Q: The target is TusB, a sulfurtransferase complex subunit from Gammaproteobacteria: MGALHIVSRGGFAPSSLATCLRFLHPGDVLLLVDAAVEAAVHGSPGARQLAALPAGVTVRVLVSSLLEAGSAGRRLIKGAEFVDFDGFVDLADACTTSVSWG

The starting nanobody, numbered sequentially along its chain, is: QVQLVESGGGLVQAGDSLRLSCAASGRTSSTASNGWFRQALGKEREFVAVILRRDGRTYYTDSVKGRFTISRDNAKNTVYLQMNSLKPEDTAVYYCARVERRYYSGNYFQELFDYWGQGTQVTVSS

Folding the sequences together gives this model.
């Protein structure tokens, strides 16, 4: 498994998500936490940025962050997968390195 | 493989309290996240409350915050929803839900849950 990219900030200009996207390689995992989970919501500005993801990059969303944002009732983008805290620990263990954006 | 059975529903008056229970049986994992959802007549099923595995953090939909409390007793494999200050708008079939996986796919939050009860009716008269 490649690098784990953790993005924690949304809507700031320039956005941490936009910056992170330039450094992704196939096999990397993009993990959205905290405010960045908004990018997983269908139709959001962040979701449009995710349409340009390289093939082979996996998108994960931390469930607790989604719940804290009040987004449990909203539709999410296709291809995003949810992880709980234990799943986050598993990702961190399985990836070669971690990089935080935000 | 896992069966969930809700109990504790009924007819009550506005302002009353009820406690719902959700007993899990069958081959259960040692850890799981548990939730409550509800569906009013003619409406879509909506998220009410969740208690996450391990750390036990709880989250609620805005309309029930401060009135409802989710809790769990792992020794009894039972999850509870304490509902205080009930309103007619709380009238619905209440479903408990459970997920044991660490990774789950879906476009909607309710799709994360693998196991569902058959529901218990709560009716709140004005």
């Amino acid at each position: 498994m490649g690098a784990l990219h953790i993005v924690s900030r949304g809507g700031f200009a320039p956005s941490s998500l936009a910056t992170c996207l330039r450094f992704l390689h196939p096999g990397d995992v993009l993990l959205l936490v905290d405010a960045a989970v908004e990018a997983a919501v269908h139709g959001s500005p962040g979701a449009r940025q995710l349409a340009a993801l390289p093939a082979g990059v996996t998108v994960r969303v931390l469930v607790s962050s989604l719940l804290e944002a009040g987004s449990a009732g909203r539709r999410l983008i296709k291809g995003a997968e949810f992880v709980d805290f234990d799943g986050f620990v598993d990702l961190a263990d399985a990836c070669t390195t971690s990089v935080s954006w935000g | 493989q896992v069966q969930l059975v809700e109990s504790g529903g009924g007819l009550v008056q506005a302002g009353d309290s009820l406690r719902l229970s959700c007993a899990a049986s069958g081959r259960t994992s040692s850890t799981a996240s548990n939730g409550w959802f509800r569906q009013a007549l003619g409406k879509e099923r909506e998220f009410v409350a969740v208690i996450l595995r391990r750390d036990g953090r709880t989250y609620y939909t805005d309309s029930v915050k401060g009135r409802f409390t989710i809790s769990r007793d792992n020794a009894k494999n039972t999850v509870y929803l304490q509902m205080n200050s009930l309103k007619p708008e709380d009238t619905a079939v209440y479903y408990c839900a459970r997920v044991e996986r660490r990774y789950y796919s879906g476009n909607y939050f309710q799709e994360l849950f693998d196991y569902w009860g058959q529901g218990t009716q709560v009716t709140v008269s004005s």

All structures and binding outcomes here are computational predictions, and none comes from an assay.

What does Y59L do in the binder's CDR2?

A: Predicted affinity falls. The tyrosine lies against the target's helical S64, L67 and E68 and hydrogen-bonds to E68. Leucine loses that bond and the S64 contact, and the binder's L52 slips off target L67. The starting design remains the reference.

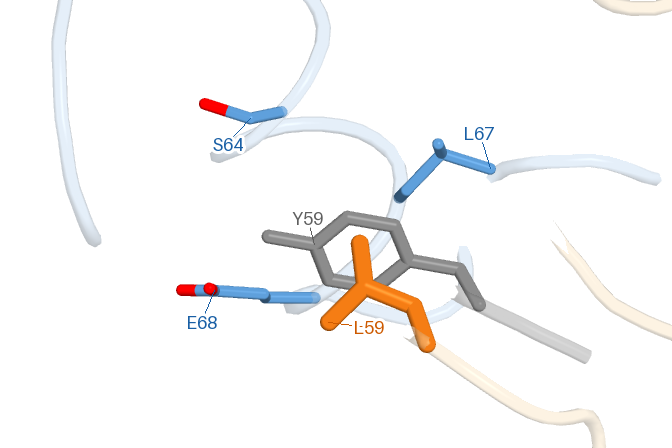
Y59L beside target S64, L67 and E68, with the old side chain gray, the new one orange and target residues blue. Here and below, any dashes link polar atoms that lie close in one sampled model; the text goes by what most predictions agree on, which may be fewer bonds.

Q: What about R54K+Y59R, both in CDR2?

A: This variant is expected to be a much weaker binder. It replaces both R54, which forms a salt bridge with target D86, and the tyrosine on the helix. No reliable binding arrangement emerges, and the two effects cannot be separated.

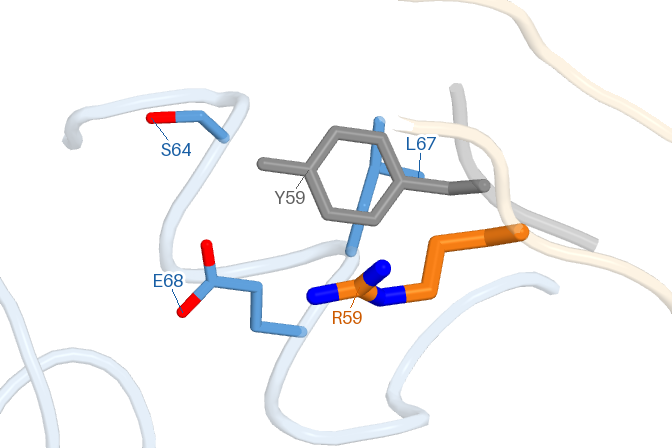
Y59R with target S64, L67 and E68.

Q: And Y59M alone?

A: Predicted affinity falls sharply, and the binder's placement becomes uncertain. Methionine offers neither a flat ring for target L67 nor a hydroxyl for E68, which may explain the loss, though not why it exceeds leucine's.

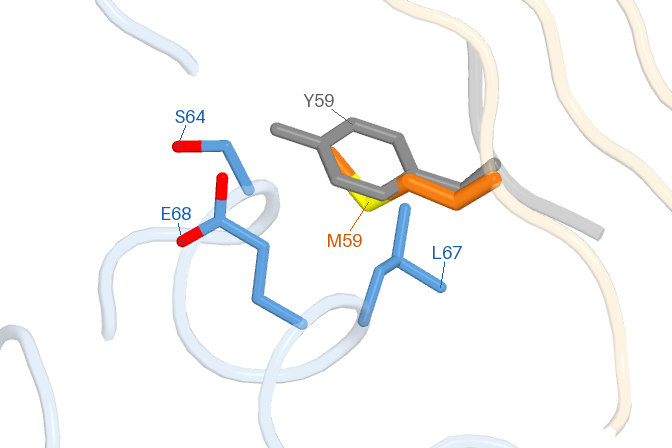
Y59M with target S64, L67 and E68.

Q: How does R54H+Y103F, spanning CDR2 and CDR3, fare?

A: It is a better predicted binder and becomes the reference. H54 gives up the salt bridge to target D86 and rests against F85. F103 loses a hydrogen bond to the target's G87 backbone but still touches R60, V83, G87 and L91, and adds D90. Nonpolar contact may matter more here than the lost bonds, but neither substitution can be credited alone.

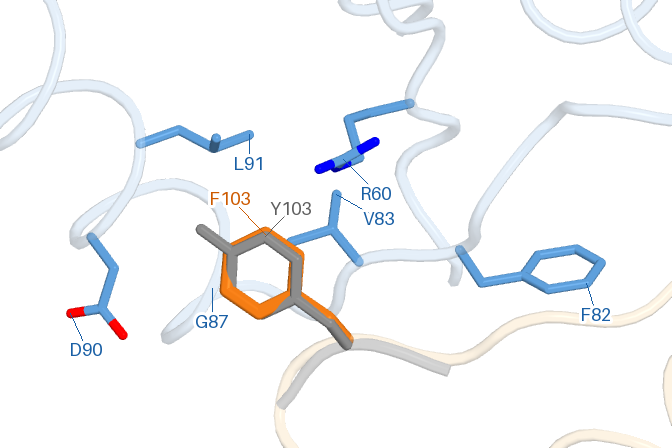
Y103F with target R60, F82, V83, G87, D90 and L91.

Q: What happens with G106M in CDR3?

A: Predicted affinity drops steeply. Glycine only grazes target A80 and F82, and methionine only grazes L76 and F82, so the contacts do not explain it. The loop may need glycine's flexibility or small size.

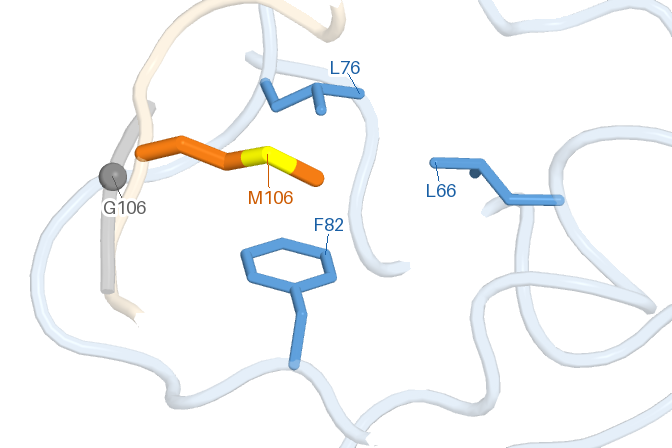
G106M with target L66, L76 and F82.

Q: And Y104S, in the same loop?

A: Predicted affinity is essentially unchanged, and the reference stays. Serine loses the ring's contacts with target V63, V83 and D84, but still touches F82 and keeps the backbone-to-backbone hydrogen bond to it. That pairing with the target's strand may count for more than side-chain bulk.

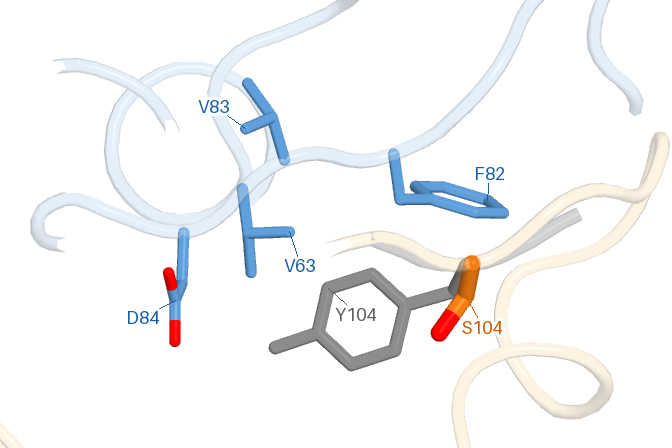
Y104S with target V63, F82, V83 and D84.

Q: What comes of H54Y+Y59N+F103L?

A: The result is a far poorer predicted binder, with no dependable model of the complex. The substitutions disturb contacts with target F85, the L67 and E68 helix, and the patch around V83. Losing Y59 is a plausible cause, given the earlier variants, but it is not isolated here.

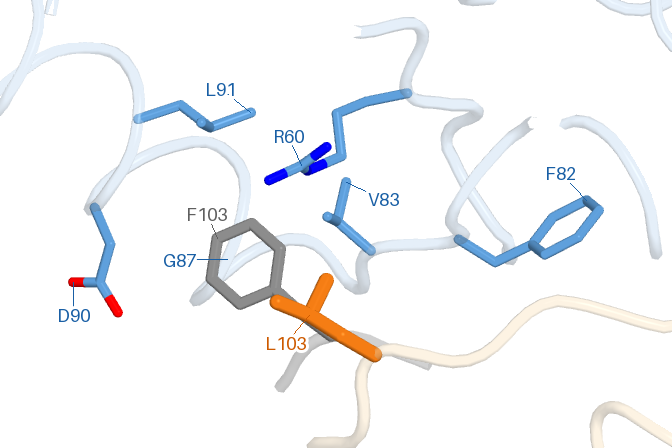
F103L with target R60, F82, V83, G87, D90 and L91.

Q: What about Y108F+L112P in CDR3?

A: Binding is expected to be much weaker, and the model cannot place the binder with confidence. In the reference, Y108 leans on target R75 and L112 on F82. Proline could distort the loop, although the missing hydroxyl may also contribute.

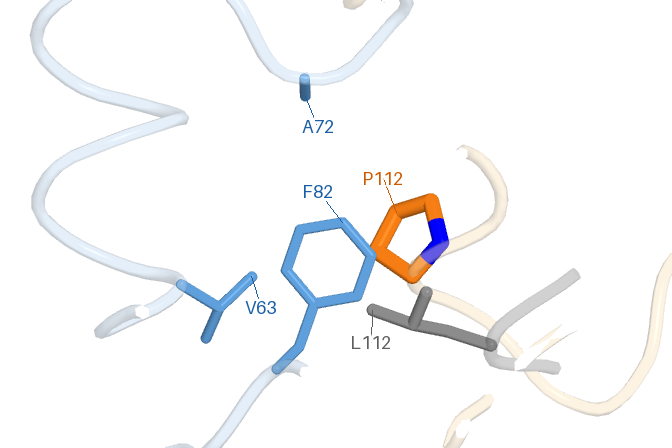
L112P with target V63, A72 and F82.

Q: And S105I+F109S, also in CDR3?

A: Predicted affinity falls a long way, leaving no trustworthy bound structure. S105 only brushes target E81, whereas F109 covers L67 and A72. A small polar serine would probably leave that hydrophobic patch exposed, though the bulkier isoleucine could share the blame.

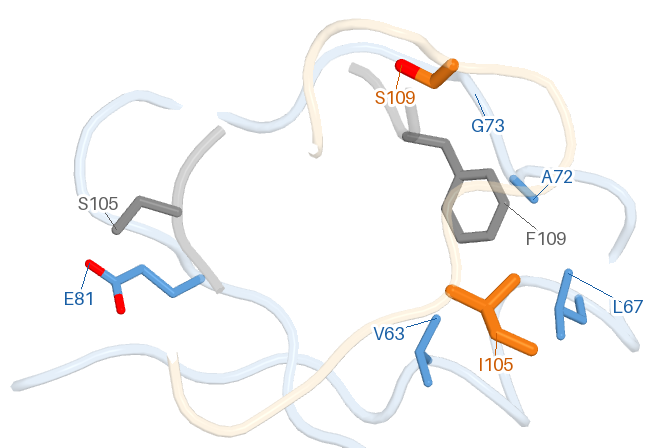
F109S and S105I with target V63, L67, A72, G73 and E81.

Q: How does Y59W compare with the reference?

A: It is a poorer predicted binder. Tryptophan touches target S64 and L67 and still hydrogen-bonds to E68, though it no longer lies snugly against that residue. The binder's H54 even gains a hydrogen bond to target D86. The contacts give no clear cause; tyrosine's shape may simply fit better.

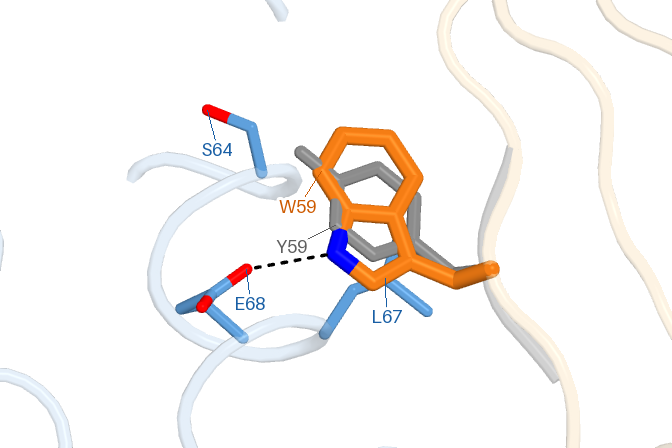
Y59W with target S64, L67 and E68.

Q: What does H54R+D55G+N107G do across CDR2 and CDR3?

A: Predicted affinity falls. R54 trades target F85 for the D86 salt bridge, and position 55 has no lasting contact either way. G107 keeps the backbone pairing with target L76 but loses asparagine's side-chain hydrogen bonds to the L76 and I77 backbone. Those may help anchor CDR3, though any of the substitutions could be responsible.

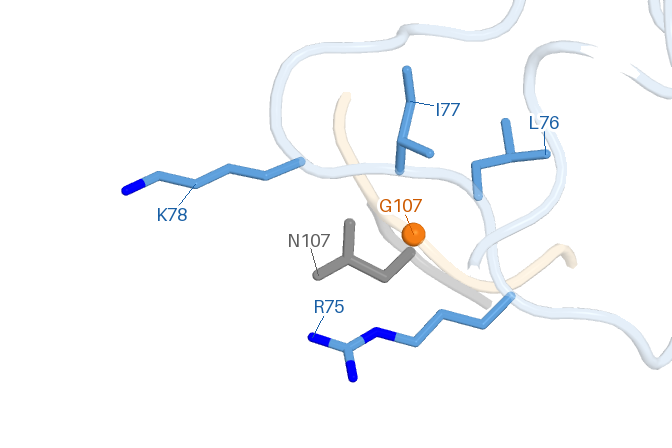
N107G with target R75, L76, I77 and K78.

Q: And L112V in CDR3?

A: Predicted affinity rises, making this the new reference, with H54 and F103 carried along. Both leucine and valine touch target F82, so the contacts do not account for the gain. The shorter branched side chain may sit more comfortably beside that ring.

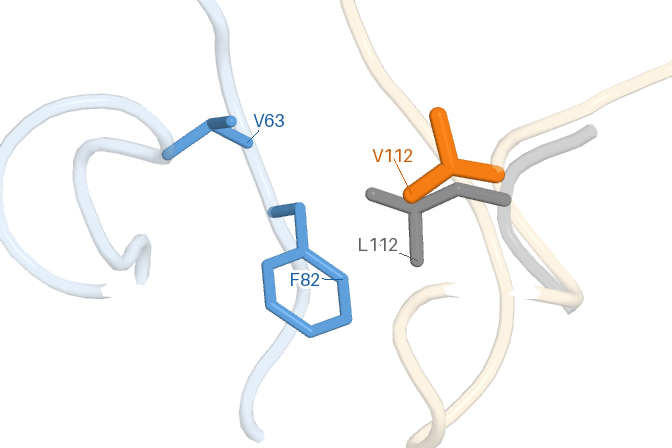
L112V with target V63 and F82.

Q: How about L52I+Y104R+F109L, in CDR2 and CDR3?

A: This variant is expected to bind far more weakly. I52 loses target S64 and scarcely reaches L67, while R104 retains only the backbone bond to F82. L109 keeps A72 but lets go of V63, L67 and F82. The combined loss of hydrophobic contact is the likely cause.

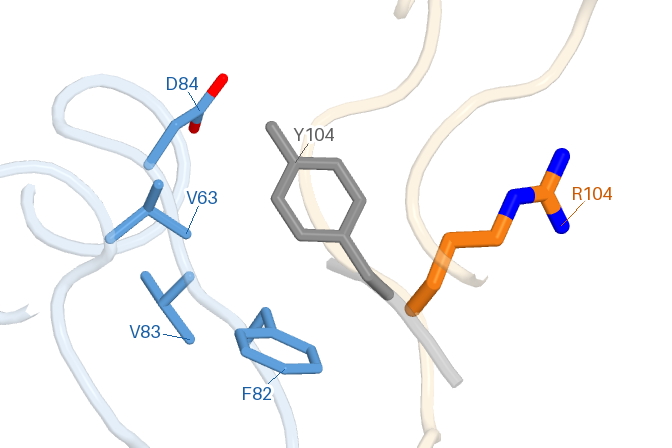
Y104R with target V63, F82, V83 and D84.

Q: What follows from H54R+Y108G?

A: A large fall in predicted affinity, with no settled binding geometry. The histidine beside target F85 and the ring against R75 both go. Glycine could also loosen CDR3, but neither substitution is examined alone.

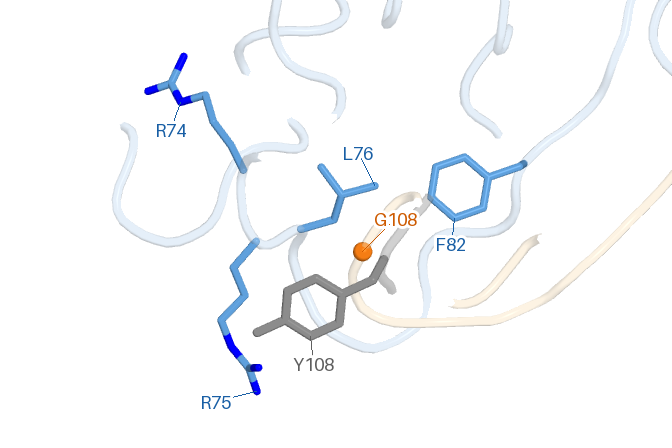
Y108G with target R74, R75, L76 and F82.

Q: And Y104F by itself?

A: It is expected to be a weaker binder. Phenylalanine keeps target V63, F82, V83 and the backbone bond, losing only the D84 contact. Serine also loses D84 without a penalty, so that cannot be the whole explanation. The hydroxyl shared by serine and tyrosine might matter, but the contacts do not establish this.

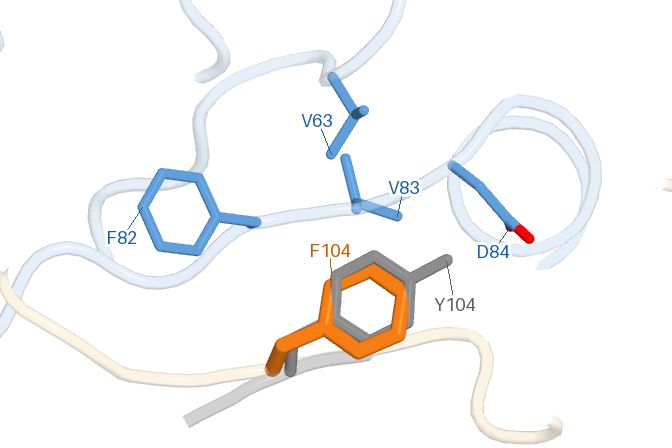
Y104F with target V63, F82, V83 and D84.

Q: What does S33T+R102S+F103L do in CDR1 and CDR3?

A: Predicted affinity rises, and this becomes the reference. Position 33 makes no lasting target contact before or after. S102 gives up the salt bridge to target D90, keeps the backbone pairing with D84 and adds a side-chain hydrogen bond to it. L103 still touches target R60, V83, G87 and L91, but not D90.

Elsewhere, the binder's G106, N107 and Y108 gain contacts with target E81, L76 and G73 respectively, while its L52 loses target L67 and its R53 loses the salt bridge to D84. Smaller side chains may let CDR3 settle closer, though no single substitution can take the credit.

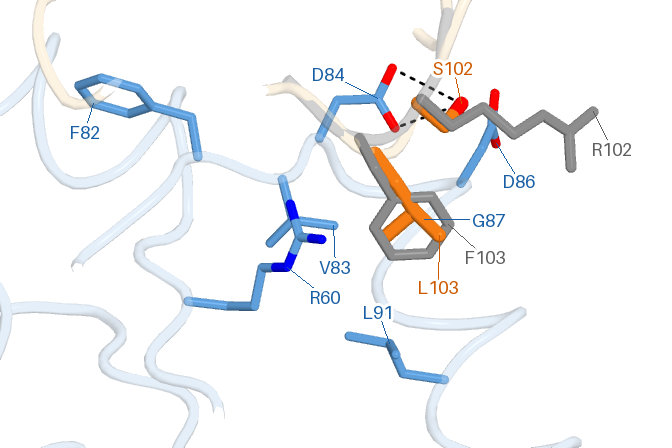
F103L and R102S with target R60, F82, V83, D84, D86, G87 and L91.

Q: Which design is best overall?

A: That last variant, a far better predicted binder than the start, with a confidently modelled interface. It carries S33T+R54H+R102S+F103L+L112V: QVQLVESGGGLVQAGDSLRLSCAASGRTSSTATNGWFRQALGKEREFVAVILRHDGRTYYTDSVKGRFTISRDNAKNTVYLQMNSLKPEDTAVYYCARVERSLYSGNYFQEVFDYWGQGTQVTVSS

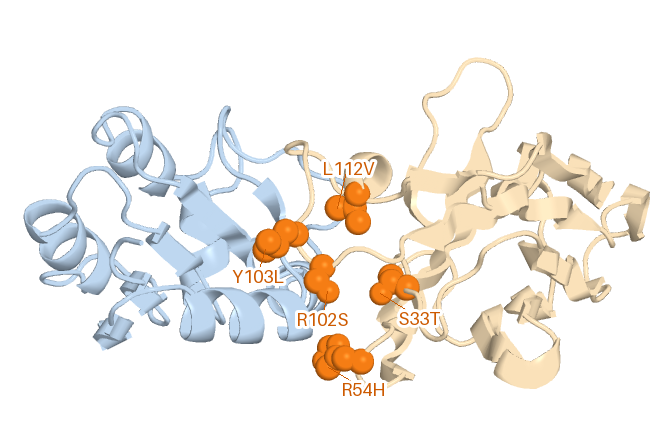
The final complex, with the target pale blue, the binder pale orange and side chains that differ from the start as orange spheres.

Q: What does this target want from a binder?

A: The predictions favor a CDR3 that pairs its backbone with the target: binder 102 with D84, 104 with F82 and 107 with L76. Around that anchor they favor tyrosine or serine at 104, glycine at 106 and valine over leucine at 112. With less certainty, since the evidence comes from combined substitutions, they favor serine at 102, a nonpolar residue at 103 for target V83 and L91, asparagine at 107, tyrosine at 108 against target R75, and histidine at 54 against target F85.

On the target's helix, they favor tyrosine at binder 59 to meet L67 and hydrogen-bond to E68, with the binder's F47, V50 and F109 covering the hydrophobic surface around L67.

They argue against replacing Y59, putting methionine at 106 or phenylalanine at 104, and probably against proline at 112 or stripping the rings from 108 and 109. Salt bridges from binder 54 and 102 appear dispensable, as predicted affinity rises in variants that give them up.